Designing a minibinder for a Bacteroidales DNA repair protein

How can a small helical protein hold a site that mixes hydrocarbon, charge and exposed backbone? This site, on a DNA repair protein from a Bacteroidales bacterium, spans helices and a proline-rich loop. A binder must cover its nonpolar side chains without leaving polar groups unpartnered. Nothing here is measured: all structures and effects on binding are computed.

Target: MTIKLTRKQRIKIRSCDDAFKVMKEILMREDKIDRDKEHFWVMGLAPSTRISYVELVSLGCVGATYAEPINVFRFALMKGCTKVILIHNHPSGNLTPSEKDIDLTDNLIQVGRIIHINVFDHLIISTKSYMNFKAKGLMAKLGESTKYVPPLELIERIRTEEKKIREEALRIEREKADKAIKGAKKEEKIEMAKKSIKEGLSVELIIKLTGLTKREIERLK

Starting binder: SFTLENVIDGLLATVESFRDGQMTREQALRRARKLLERLKASTDDPKIRANAERYYRQAKKMIQ

Initially, binder helix 1 rests Ile8 and Leu12 on the target's Leu152–Arg159 helix, while helix 3 reaches the preceding loop and the start of that helix. Each step mutates the incumbent, the best design so far, and is compared with it.

1. What does L11I/L12D do? Prediction: It is expected to hurt badly. Binder Leu11 only grazes target Leu152, but binder Leu12 packs against Leu152 and Glu156. No reliable pose emerges, plausibly because aspartate removes hydrocarbon and brings negative charge near that glutamate.

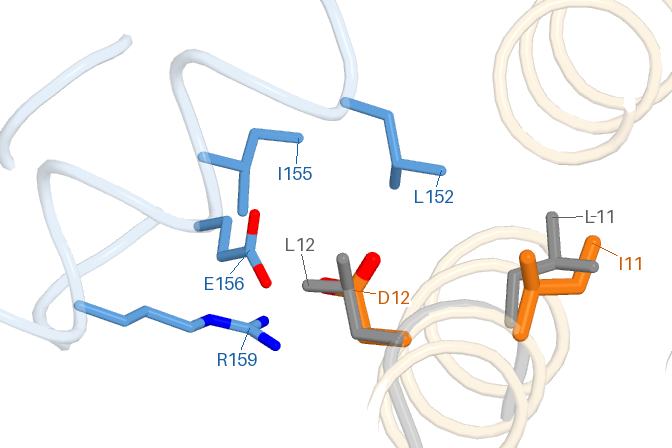
L11I/L12D beside target Leu152, Ile155, Glu156 and Arg159, with old side chains gray, new ones orange and target residues blue. Only one of the repeated predictions is pictured each time, with dashes for its possible hydrogen bonds; the text follows the consensus of the predictions, so the two can differ.

2. How does Y55H/Q58M fare? Prediction: A large loss of affinity is expected. On helix 3, binder Tyr55 and Gln58 hydrogen-bond to the target backbone at Pro150 and Leu152, respectively. Histidine is shorter than tyrosine and methionine cannot donate such a bond, which may explain the uncertain docking.

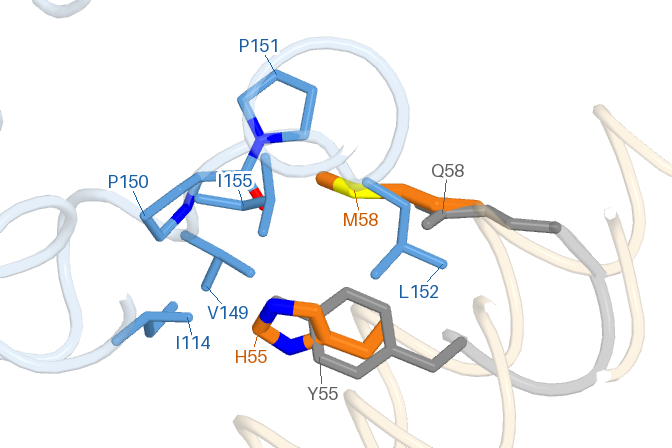
Y55H/Q58M near target Pro150, Pro151 and Leu152.

3. What follows from E5T/L11P/L12Y? Prediction: These mutations are expected to reduce affinity sharply. Binder Glu5 merely brushes target His116, so likelier causes of the unresolved pose are proline disrupting helix 1 and tyrosine fitting poorly against target Leu152.

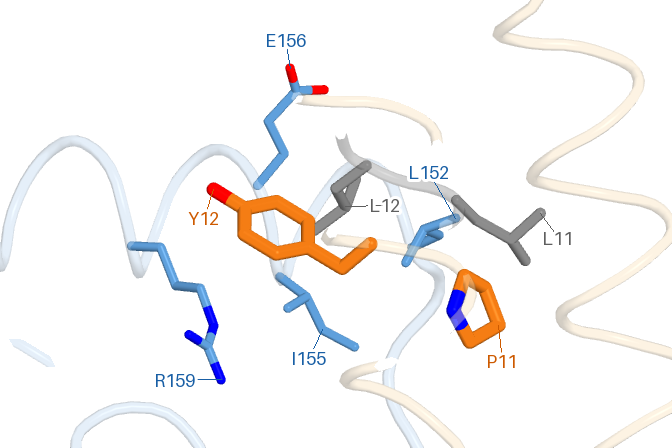
L11P/L12Y beside target Leu152, Ile155 and Glu156.

4. What about E5R/D9E/L12W? Prediction: The set is expected to hurt greatly, leaving no dependable pose. Glutamate keeps the charge with which binder Asp9 pairs with target Arg159, but tryptophan may crowd Leu12's place, and target Arg113 might repel the new arginine.

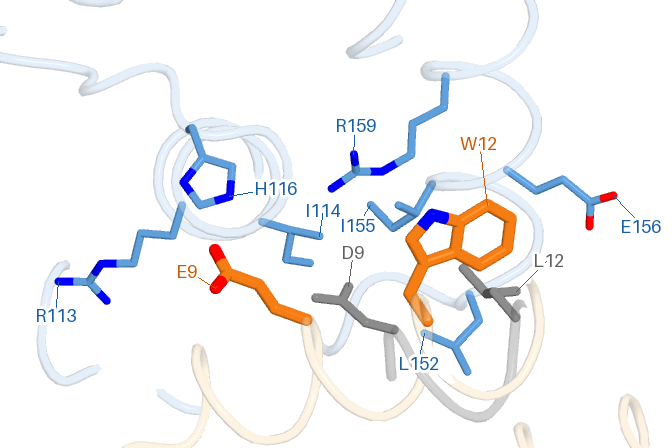
D9E/L12W near target Arg113, Leu152, Glu156 and Arg159.

5. How does L12M/R54W/Q58M compare? Prediction: Affinity is expected to fall steeply, and the binder's placement becomes uncertain. Binder Arg54 has little contact with target Val149 to lose, so suspicion falls on giving up Leu12's branched shape and Gln58's hydrogen-bonding amide.

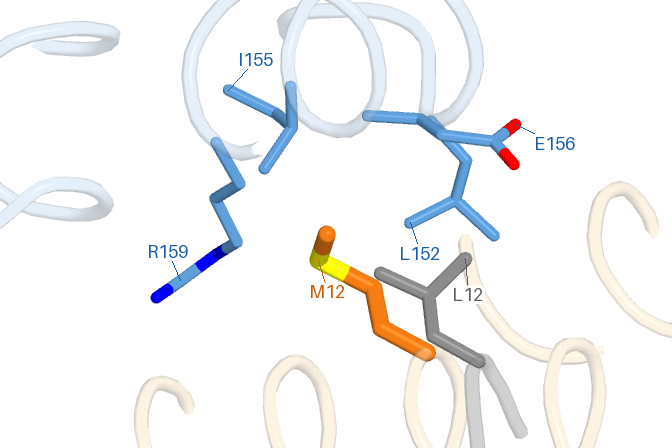
L12M beside target Leu152, Ile155 and Glu156.

6. What is the effect of E5K/I8L/Y55F? Prediction: It is expected to reduce affinity severely, with no convincing pose. Phenylalanine lacks the hydroxyl that binder Tyr55 offers target Pro150. Reshaping binder Ile8 against target Ile155, or reversing the charge at position 5, could also contribute.

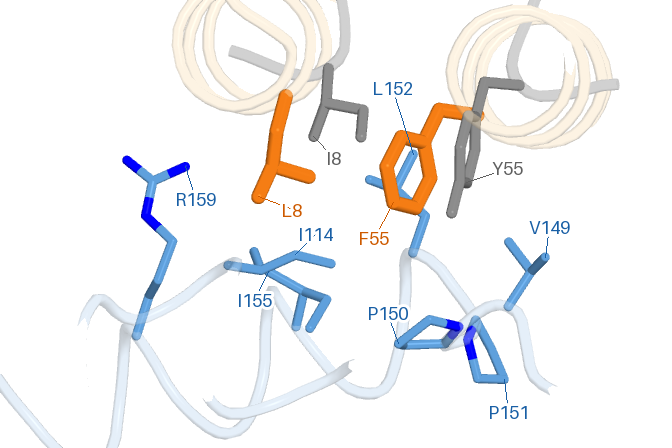
I8L/Y55F near target Pro150, Pro151 and Ile155.

7. Where does D9G/K47G lead? Prediction: Little change is expected, and the incumbent stays. The binder loses Asp9's salt bridge to target Arg159 and Lys47's faint touch on Thr146. Meanwhile binder Ile8 gains packing on Ile114, and Leu12 on Ile155 and Arg159, so the bridge appears dispensable or compensated.

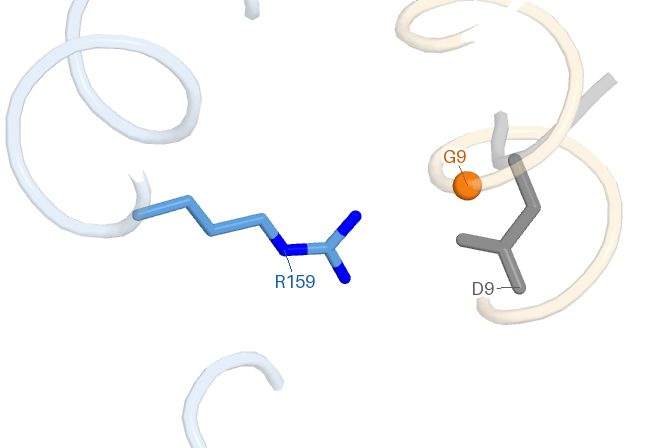
D9G beside target Arg159.

8. What comes of K47M/R54D? Prediction: The pair is expected to be roughly neutral and is not kept. Both helix 3 positions are peripheral: Met47 still skims target Thr146, and Asp54 makes no lasting contact. Binder Asn51 gains packing on target Val149, while Gln58 loses it on Pro151.

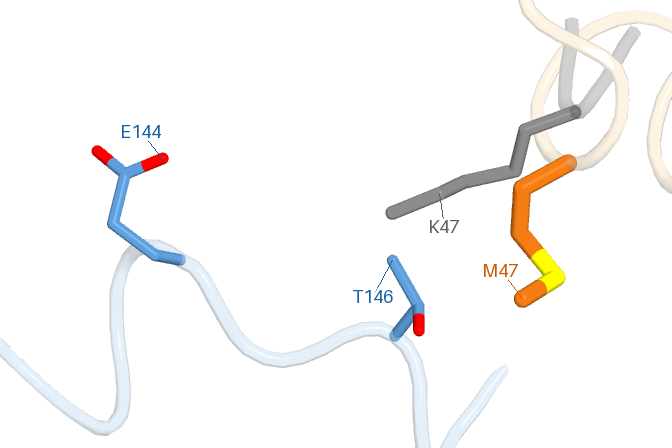
K47M near target Glu144 and Thr146.

9. How does L12Y/Q58M perform? Prediction: It is expected to hurt considerably. Two of the binder's contacts with target Leu152 change at once, Leu12's packing and Gln58's hydrogen bond. Either change could account for the lack of a trustworthy pose.

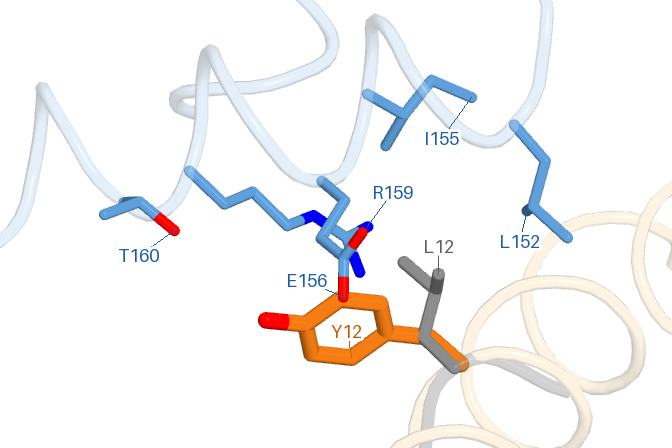
L12Y beside target Leu152, Ile155 and Glu156.

10. What does E5W/L11N bring? Prediction: It is expected to enhance affinity, and it becomes the incumbent. Where binder Glu5 only brushes His116, Trp5 packs on target Gln110, Arg113 and Ile114. Asn11, like Leu11, hardly reaches Leu152. The broad indole probably helps by covering more nonpolar surface, though neither mutation is tested alone. Binder Leu12 also shifts its packing from target Glu156 to Ile155.

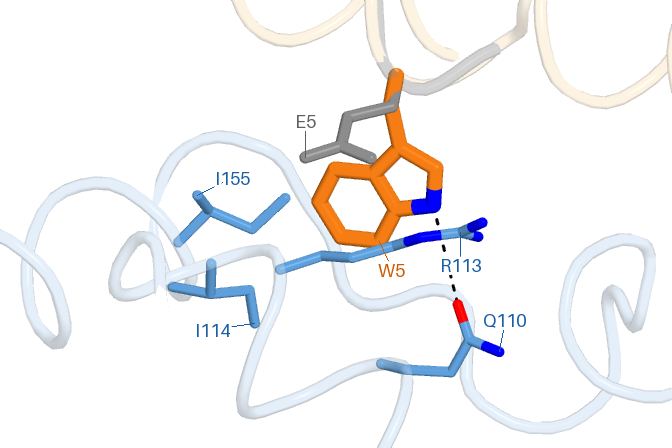
E5W beside target Gln110, Arg113 and Ile114.

11. What happens with D9N/Y55L/M62A? Prediction: A major drop in affinity is expected, with docking unresolved. Leucine cannot make binder Tyr55's bond to the target loop, and alanine is probably too short to replace Met62 against target Leu152 and Glu153. Asn9 also removes the charge facing Arg159, though step 7 tolerates that loss.

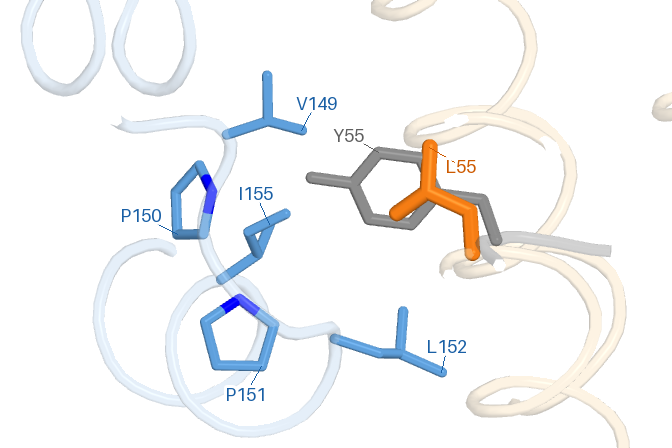
Y55L near target Val149, Pro150, Pro151 and Leu152.

12. How does W5K/N51Q/Y55Q turn out? Prediction: The combination is expected to hurt heavily. It lengthens binder Asn51, which lies on target Val149, and swaps the rings of Trp5 and Tyr55 for flexible polar chains. Lost packing on the target's Ile114 patch and proline loop may be why no clear pose remains.

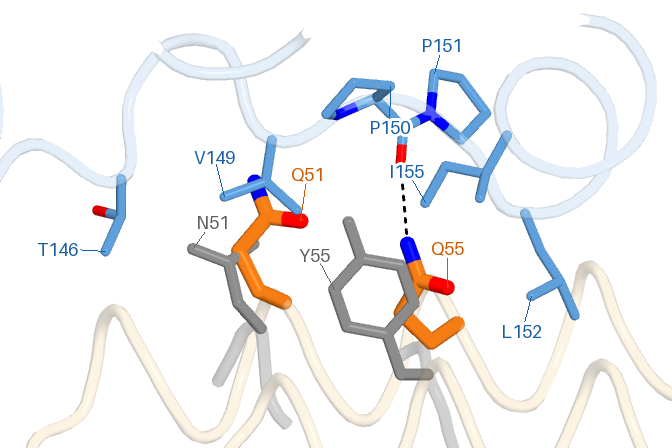
N51Q/Y55Q near target Thr146, Val149 and Pro150.

13. What results from D9N/I48L/N51R? Prediction: This set is expected to help, and all three mutations carry forward. Binder Asn51 simply packs on target Val149, whereas Arg51 hydrogen-bonds to Thr146 and to the backbone of both residues. Asn9 trades the Arg159 salt bridge for a hydrogen bond, and Leu48, like Ile48, only skims Thr146. Arginine's reach and multiple donors suit an exposed loop, making it a likely but unproven source of the gain.

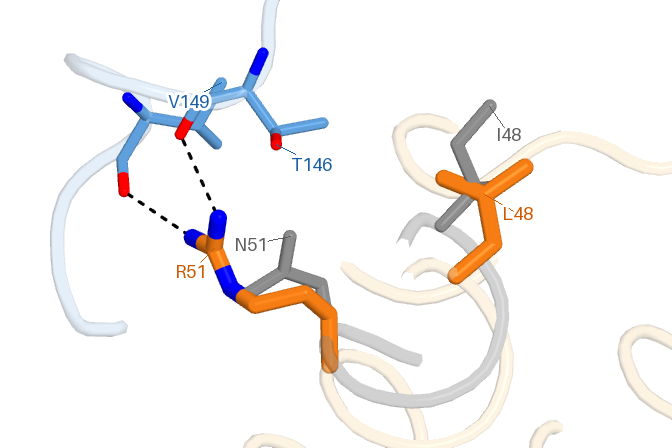
I48L/N51R beside target Thr146 and Val149.

14. What does W5K/L48I/Y55Q change? Prediction: It is expected to reduce affinity drastically, yielding no credible pose. Position 48 makes little contact, so the likely cost is losing binder Trp5 from target Arg113, Ile114 and Val149, and Tyr55 from the loop. Retaining Arg51 does not compensate.

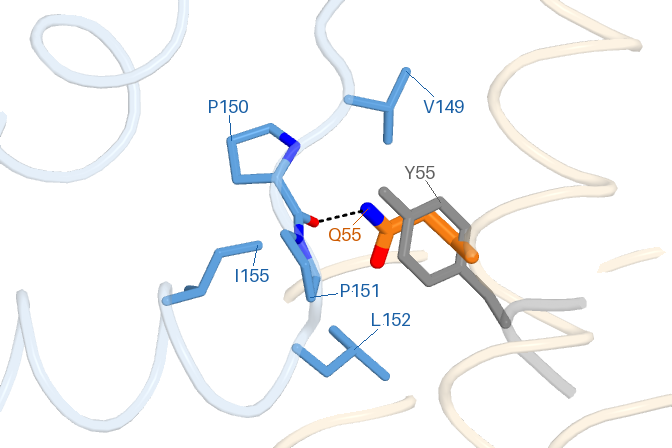
Y55Q near target Pro150, Pro151 and Leu152.

15. What is the outcome of L12F/A59V? Prediction: The pair is expected to hurt markedly, so the incumbent stands. Binder Phe12 packs on target Ile155, Glu156 and Arg159 but gives up Leu12's contact with Leu152, which Val59, like Ala59, only grazes. Binder Met62 also loses target Glu153. Added bulk may disturb the fit, but with new contacts appearing elsewhere, the size of the loss is not fully explained.

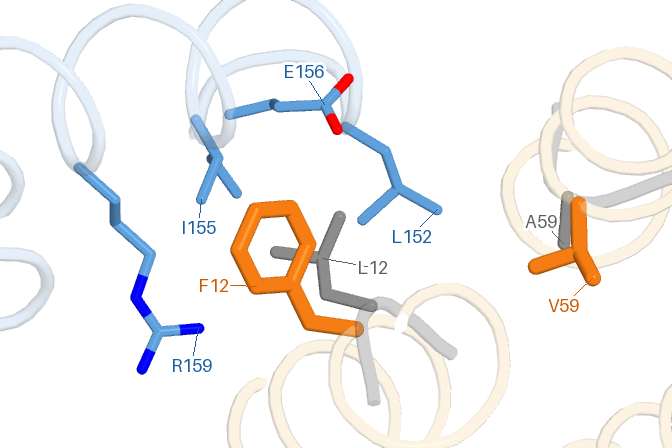
L12F/A59V beside target Leu152, Ile155, Glu156 and Arg159.

The best design comes from step 13 and carries E5W/D9N/L11N/I48L/N51R. Its interface is confidently modelled, and it is predicted to bind far better than the start.

Final binder: SFTLWNVINGNLATVESFRDGQMTREQALRRARKLLERLKASTDDPKLRARAERYYRQAKKMIQ

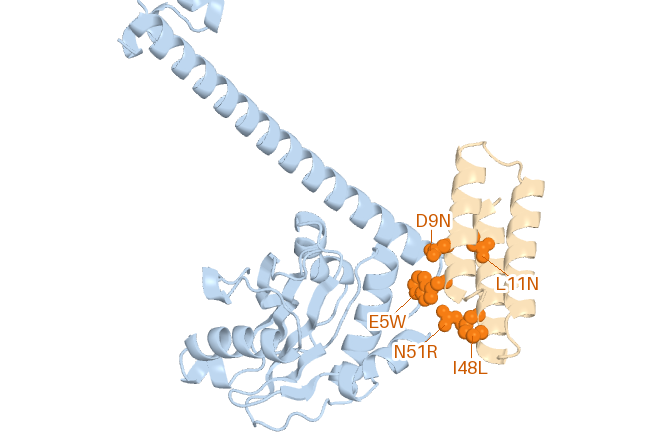
The final complex, with the target pale blue, the binder pale orange and side chains that differ from the start as orange spheres.

What does this target want? On binder helix 1, the predictions favor tryptophan at position 5 against target Arg113, Ile114 and Val149, and branched aliphatic Ile8 and Leu12 around target Leu152 and Ile155. Binder Arg19 keeps a salt bridge to target Glu156, although its importance is untested, and position 9 needs no charge opposite Arg159.

On helix 3, they favor donors that reach the target backbone: Arg51 to Thr146 and Val149, Tyr55 to Pro150, and Gln58 to Leu152, with Met62 covering Leu152 and Glu153. Positions 47 and 54 appear tolerant. Since mutations always come in groups, individual blame is inferred, but the predictions argue against charge or aromatic bulk at position 12, proline within helix 1, and removing Trp5, Tyr55 or Gln58.